Interviewer: What chemical problem does this site pose?

Designer: The target, a cold-shock protein from Actinomycetota, presents strands and loops where hydrophobic side chains lie among acidic and basic ones. Our nanobody has to cover the greasy parts while accommodating both kinds of charge. All structures and binding effects here are predictions, and none is measured.

Interviewer: The target sequence is MQGVMKSYDPGSGDGVLVDEVNFNDIDLADNALEGSIFRMLRPGQRVQYTLDDEGHATTLRLGSEVDMSTPDL

The starting nanobody is QVQLQESGGGLVQAGGSLRLSCAASGSISSLNKIDWDRQAPGKQRELVATILSDGTIRYADSVKGRFTISRDNAKNTVYLQMNSLKPEDTAVYYCNALQRLGEYDYEFYWGQGTQVTVSS

In silico complex, binder last:
């Protein structure tokens, strides 16, 4: 799934992203950045994610910022 | 580039009403999503109300039936009408907007916030 970061607090690890399909706000799970390359997240940062059983975003990965208009890249 | 400025906050007694305004420096018709969020001291920021460019409106359960989001395109302003206010509505209220510039290219705009204080 693809989304864009709305907010992130590096002190608490709390954050919210907006899904690209319906523009729903989705809270980050506690383990959202585990195993990722992210040290911090800024508003507007594109991410890939999965939903956990509680509907929170986890397994965040870098989203494309430019050439993602082509589906198979 | 869009700038957002909130106004209309203040002190009000429980059961009272306030109307918040979010004035945009550019056209609000180009914004895909316009939100009101709030943050009380020591708490996480909470989504309160959303209006999408297609006319979809959403509310947090805690404010449904009491708050109404609306927009006036001629004035480039979004409103939050808050009725039947409760002490737990006390917070700084922020407007923010999401603009899609391309399939994968998004921009967020944030206001500075306006304080709402509801006394018992």
């Amino acid at each position: 799934m693809q989304g864009v970061m709305k907010s992130y607090d590096p002190g608490s690890g709390d954050g919210v992203l907006v899904d690209e399909v319906n523009f729903n706000d989705i809270d980050l799970a506690d383990n959202a950045l585990e195993g990722s390359i992210f040290r911090m997240l800024r508003p507007g940062q594109r991410v890939q994610y999965t939903l956990d059983d509680e509907g929170h975003a986890t397994t965040l990965r870098l989203g494309s910022e430019v050439d993602m208009s082509t589906p198979d890249l | 580039q869009v700038q957002l400025q909130e106004s209309g906050g203040g002190l009000v007694q429980a059961g009272g009403s306030l109307r918040l305004s979010c004035a945009a420096s550019g056209s609000i018709s180009s914004l895909n999503k316009i939100d009101w969020d709030r943050q009380a001291p020591g708490k996480q920021r909470e989504l309160v109300a959303t209006i999408l460019s297609d006319g979809t409106i959403r509310y947090a359960d805690s404010v449904k039936g009491r708050f109404t989001i609306s927009r006036d395109n001629a004035k480039n302003t979004v409103y939050l009408q808050m009725n039947s206010l409760k002490p737990e509505d006390t917070a700084v209220y922020y407007c923010n907007a999401l603009q899609r510039l391309g399939e994968y290219d998004y921009e967020f705009y944030w206001g500075q916030g306006t304080q709402v204080t509801v006394s018992s």

Numbering runs sequentially along each chain, without an antibody scheme. How do the two meet?

Designer: Binder N32, K33, L52 and L98 gather around target F23, while binder F108 covers target V4, M5, K6 and V18. Binder D35 and D37 form salt bridges with target K6, and binder K33 forms one with target D25.

Interviewer: The first trial makes Q99R and E103D in the binder's CDR3. What happens?

Designer: Computed binding is about unchanged. Position 99 has no lasting contact either way, and the shorter D103 only grazes target R46. Neither edit is kept.

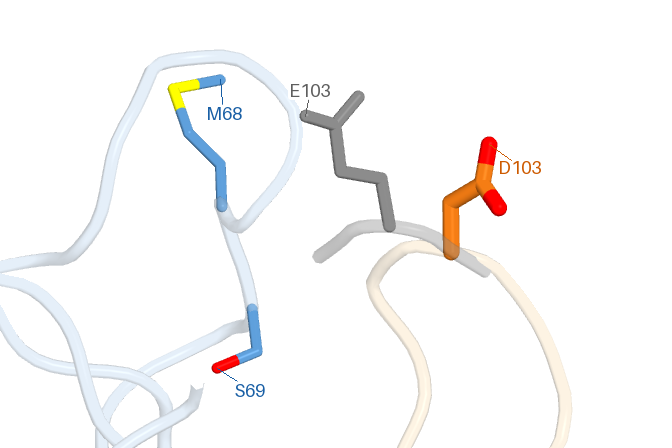
E103D near target M68 and S69, with the old side chain gray, the new one orange and target residues blue. Only one of the repeated predictions is pictured each time, with dashes for its possible hydrogen bonds; only those that persist from model to model count as bonds in the text.

Interviewer: What about D35N in CDR1 with R58K in CDR2?

Designer: Computed binding goes down. Neutral N35 gives up the salt bridge to target K6. Binder R58 hydrogen-bonds to target N24 and the backbone of N22 and F23, whereas lysine, lacking arginine's broad spread of donors, keeps only N24. Either loss could matter.

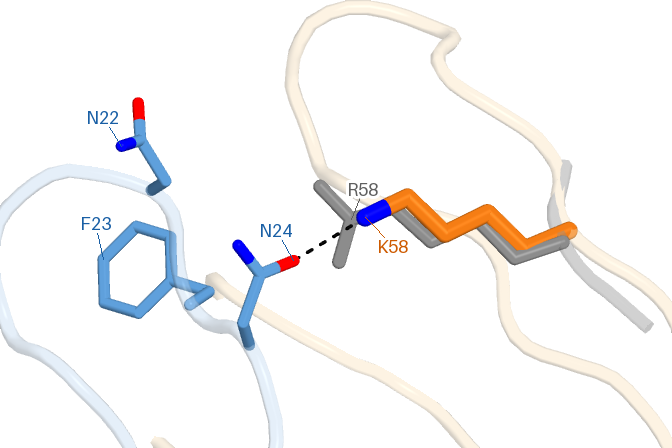
R58K beside target N22, F23 and N24.

Interviewer: And L52E in CDR2 with F108H in CDR3?

Designer: That is a far poorer predicted binder. It has no reliable placement, so its contacts are unknown. Both edits make hydrophobic contacts more polar, at target F23 and around target V18, which may be the cost.

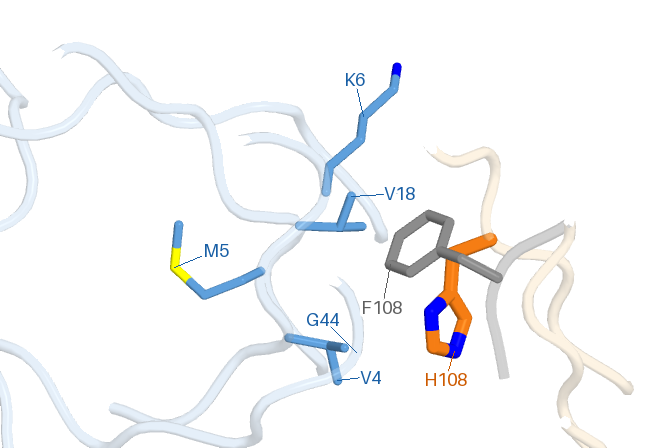
F108H with target V4, M5, K6, V18 and G44.

Interviewer: How do R100K and Y104D fare in CDR3?

Designer: Computed binding holds level. Position 100 stays unengaged, and binder 104 trades tyrosine's contact with target R46 for a salt bridge. That looks like an even exchange, and the start remains the best design so far.

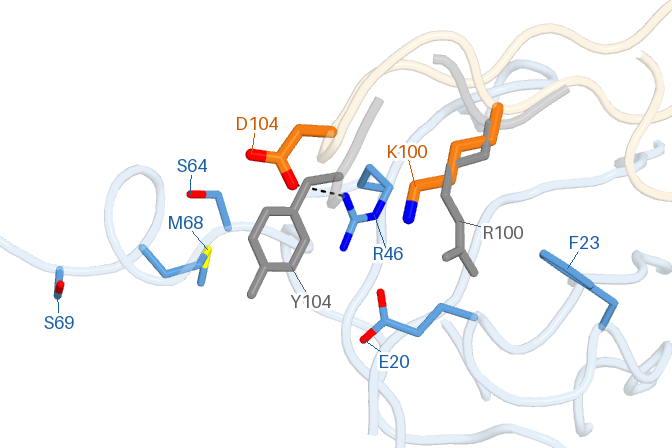
Y104D and R100K, with target residues including F23 and R46.

Interviewer: Suppose D35N comes with L52F.

Designer: Computed binding goes down sharply. No dependable complex emerges. The pair removes a charge facing target K6 and adds bulk beside target F23, and I cannot separate those effects.

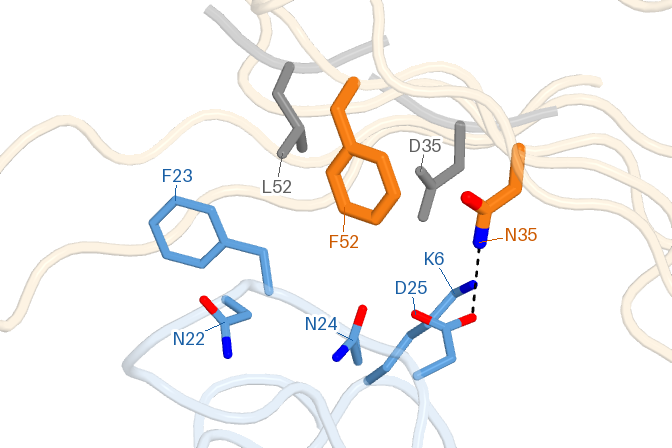
D35N and L52F with target K6 and N22 through D25.

Interviewer: What of K33A in CDR1 with F108I?

Designer: This is predicted to diminish binding greatly. Again the placement is uncertain. Alanine cannot reproduce binder K33's salt bridge to target D25 or its reach across V18 and F23, and isoleucine lacks the flat ring of binder F108.

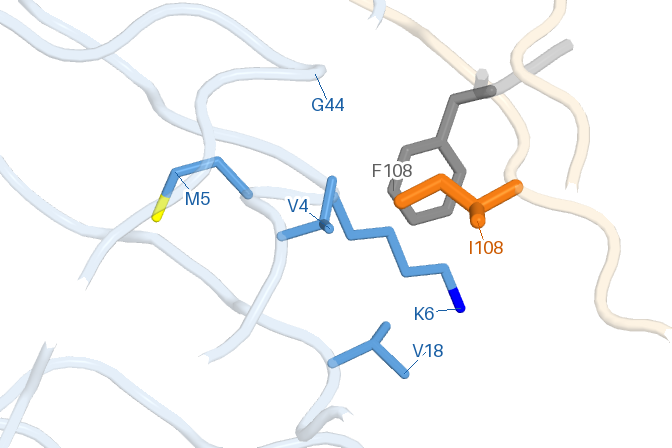
F108I with target V4, M5, K6, V18 and G44.

Interviewer: Next come N32I in CDR1, Y104F and F108W.

Designer: Predicted binding hardly moves, so none is kept. Binder I32 still meets target F23, and binder F104 still meets target R46. Binder W108 lies against target K6, V18 and P43 and hydrogen-bonds to the M5 backbone, although it and binder L98 lose target V4. A larger ring seems tolerated.

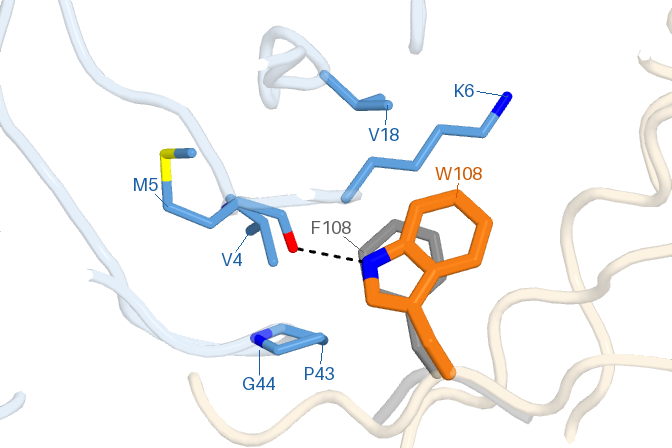
F108W with target residues including M5, K6, V18 and P43.

Interviewer: And L52S, R100Q and F108Q together?

Designer: They make a poorer predicted binder. Small S52 hardly reaches target F23, and binder Q108 touches target K6 and P43 but leaves V4, M5 and V18. Position 100 remains idle. Lost hydrophobic cover probably outweighs a new hydrogen bond from binder W110 to the target K6 backbone.

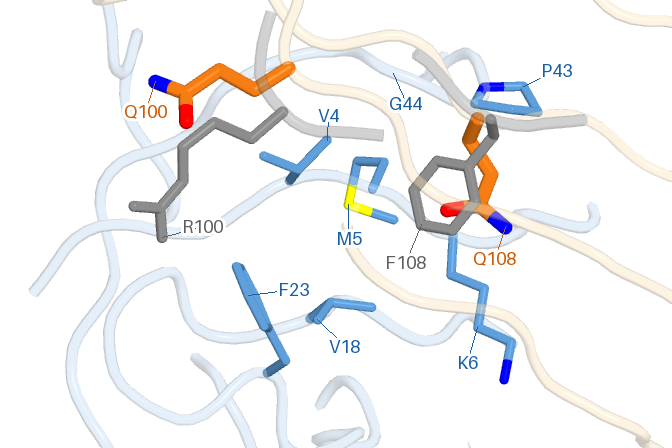
F108Q and R100Q, with target residues including K6, F23 and P43.

Interviewer: What do L101I and Y106P do in CDR3?

Designer: Computed binding goes up, making this the best design so far. Binder L101 had no stable contact, but I101 rests against target E20 and F23, and its backbone hydrogen-bonds to target R46. Binder P106 keeps target V4 while losing R46, and binder L98 moves from target F23 to V18. Proline and a beta-branched residue both restrict the backbone, so they may settle the loop together.

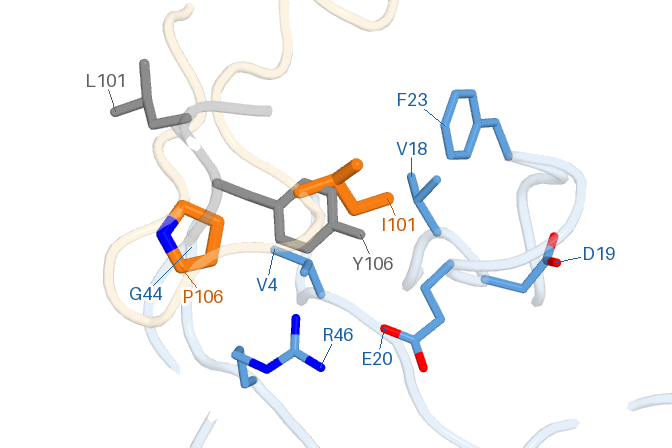
Y106P and L101I, with target residues including V4, E20, F23 and R46.

Interviewer: From that design, what about R58D and Y104F?

Designer: The pair is predicted to diminish binding. Short, acidic D58 loses all of arginine's hydrogen bonds to target N22, F23 and N24. Binder Y104 had only faint contacts to lose, so I suspect position 58.

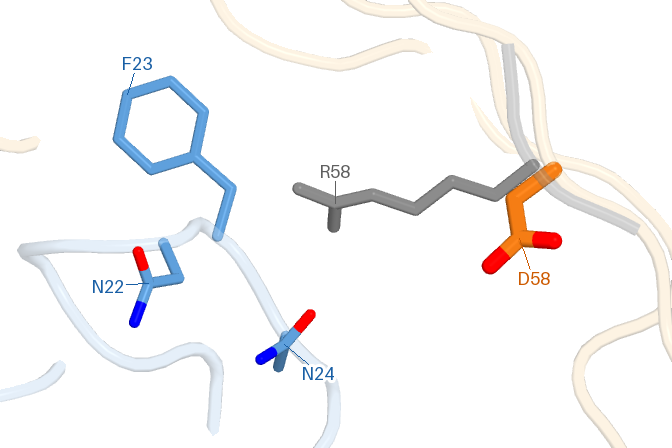
R58D beside target N22, F23 and N24.

Interviewer: Now L52F and R58K, plus G102S in CDR3?

Designer: Computed binding goes down steeply. The binder shifts. Its F52 still meets target F23, but its K58 bonds only to target N24, and S102 loses glycine's slight contacts. Binder I101 also leaves target E20 and F23, so the damage appears to spread beyond the edited positions.

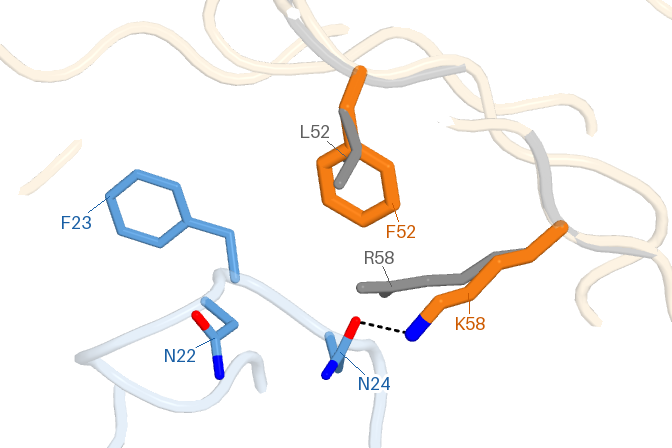
R58K and L52F near target N22, F23 and N24, with the old binder laid onto the new pose.

Interviewer: How about N96L and I101N, both in CDR3?

Designer: The result is a poorer predicted binder. Position 96 only brushes target K6 either way, while N101 loses isoleucine's contacts with target E20, F23 and R46. Binder W110 also leaves target K6. The loss at 101 is the likelier cause.

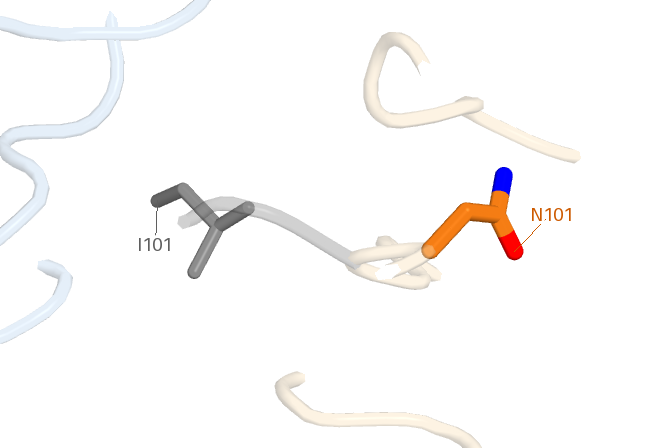
I101N, with the old binder laid onto the new pose and no target residue close enough to draw.

Interviewer: What happens with D35H and F108D?

Designer: Predicted binding falls a long way. The complex cannot be placed with confidence. Histidine removes an acid paired with target K6, and aspartate puts charge where a ring covered target V4 and V18. Both are plausible penalties.

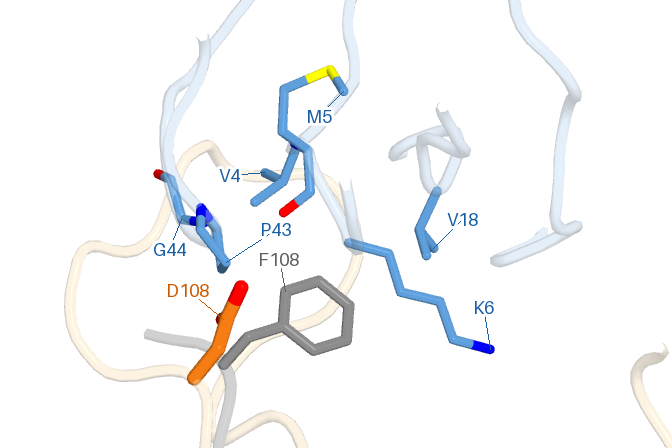
F108D near target V4, K6 and V18, with the variant laid onto the earlier design's pose.

Interviewer: And L52R with I101L?

Designer: Computed binding goes down. In a shifted pose, binder R52 leaves target F23 to hydrogen-bond with N24 and the N22 backbone, while binder R58 loses its bonds to the target backbone. Restored L101 is disengaged, which hints that shape matters there as well as hydrophobicity.

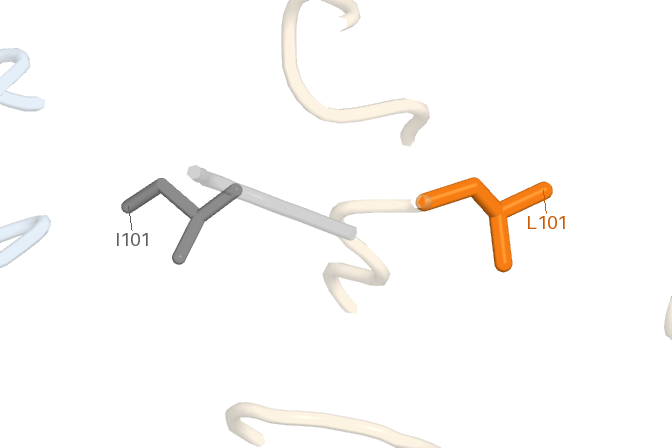
I101L, with the old binder laid onto the new pose and no target residue near enough to show.

Interviewer: What about Q99R with F108Y?

Designer: They are predicted to boost binding, and both join the best design so far. R99 makes no persistent contact. Binder Y108 keeps a ring against target M5, K6, V18 and P43, though it loses V4. The contacts do not explain the gain.

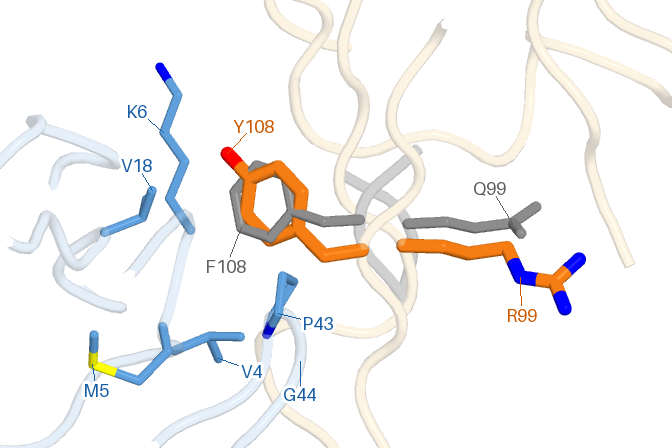
F108Y and Q99R, with target residues including M5, K6, V18 and P43.

Interviewer: Then R58S and Y108T?

Designer: That gives a poorer predicted binder. Serine loses binder R58's hydrogen bonds. Binder T108 bonds to the backbone of target M5 and G44 and keeps P43, but uncovers K6 and V18. The new bonds apparently cannot repay the combined losses.

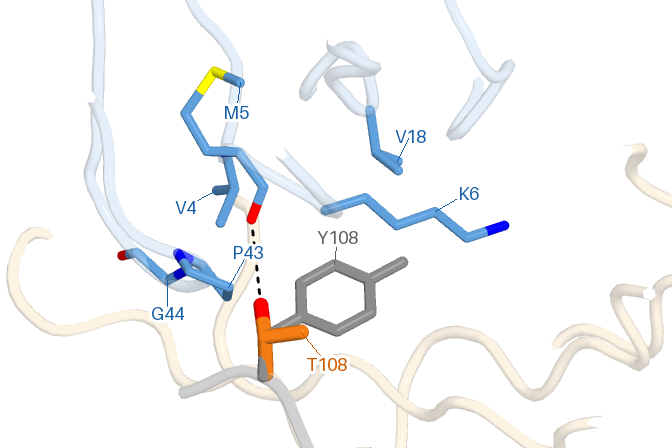
Y108T with target residues including M5, V18, P43 and G44.

Interviewer: And L31F in CDR1, with E103D and Y104W?

Designer: Computed binding goes up, and all three are kept. F31 stays clear of the target. Binder 103 exchanges a backbone hydrogen bond to target R46 for a light touch, and binder 104 leaves target E65 to skim R46 and S64. Binder N32 gains target F23 and binder I101 gains target V4, so the benefit may be indirect.

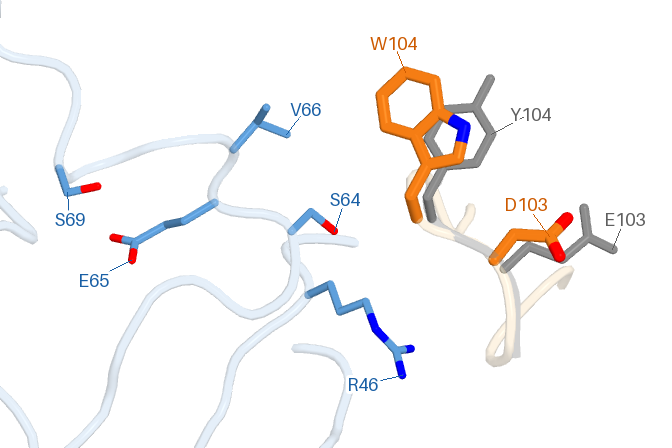
Y104W and E103D with target R46, S64, E65, V66 and S69.

Interviewer: Which design is best overall?

Designer: That last one, carrying L31F, Q99R, L101I, E103D, Y104W, Y106P and F108Y. It is a far better predicted binder than the start, with a moderately confident interface.

Its sequence is QVQLQESGGGLVQAGGSLRLSCAASGSISSFNKIDWDRQAPGKQRELVATILSDGTIRYADSVKGRFTISRDNAKNTVYLQMNSLKPEDTAVYYCNALRRIGDWDPEYYWGQGTQVTVSS

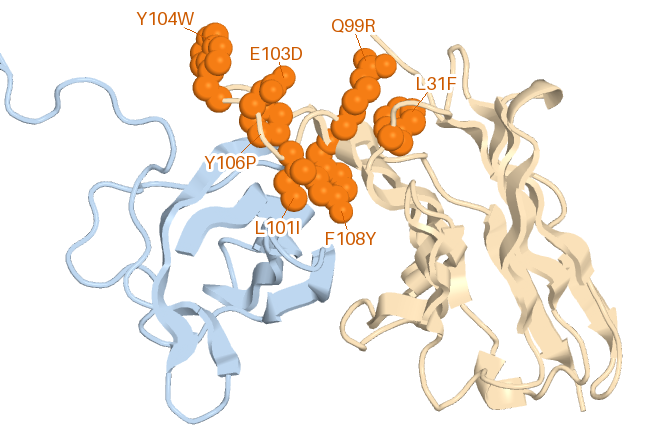
The final complex, with the target pale blue, the binder pale orange and side chains that differ from the start as orange spheres.

Interviewer: So what does this target want from a binder?

Designer: The predictions favor hydrophobic cover over target V4, V18 and F23, supplied by binder L52, L98, I101 and P106, with a large aromatic at 108, such as tyrosine, across target K6, V18 and P43. Around that, they favor binder acids at 35 and 37 for target K6, lysine at 33 for target D25, and arginine at 58 for target N22 through N24.

Binder 104 is permissive. The changes to avoid are replacing L52 or R58, removing the charge at 33 or 35, and putting small or polar residues at 101 or 108. Since the edits come in groups, these preferences for individual positions remain inferences.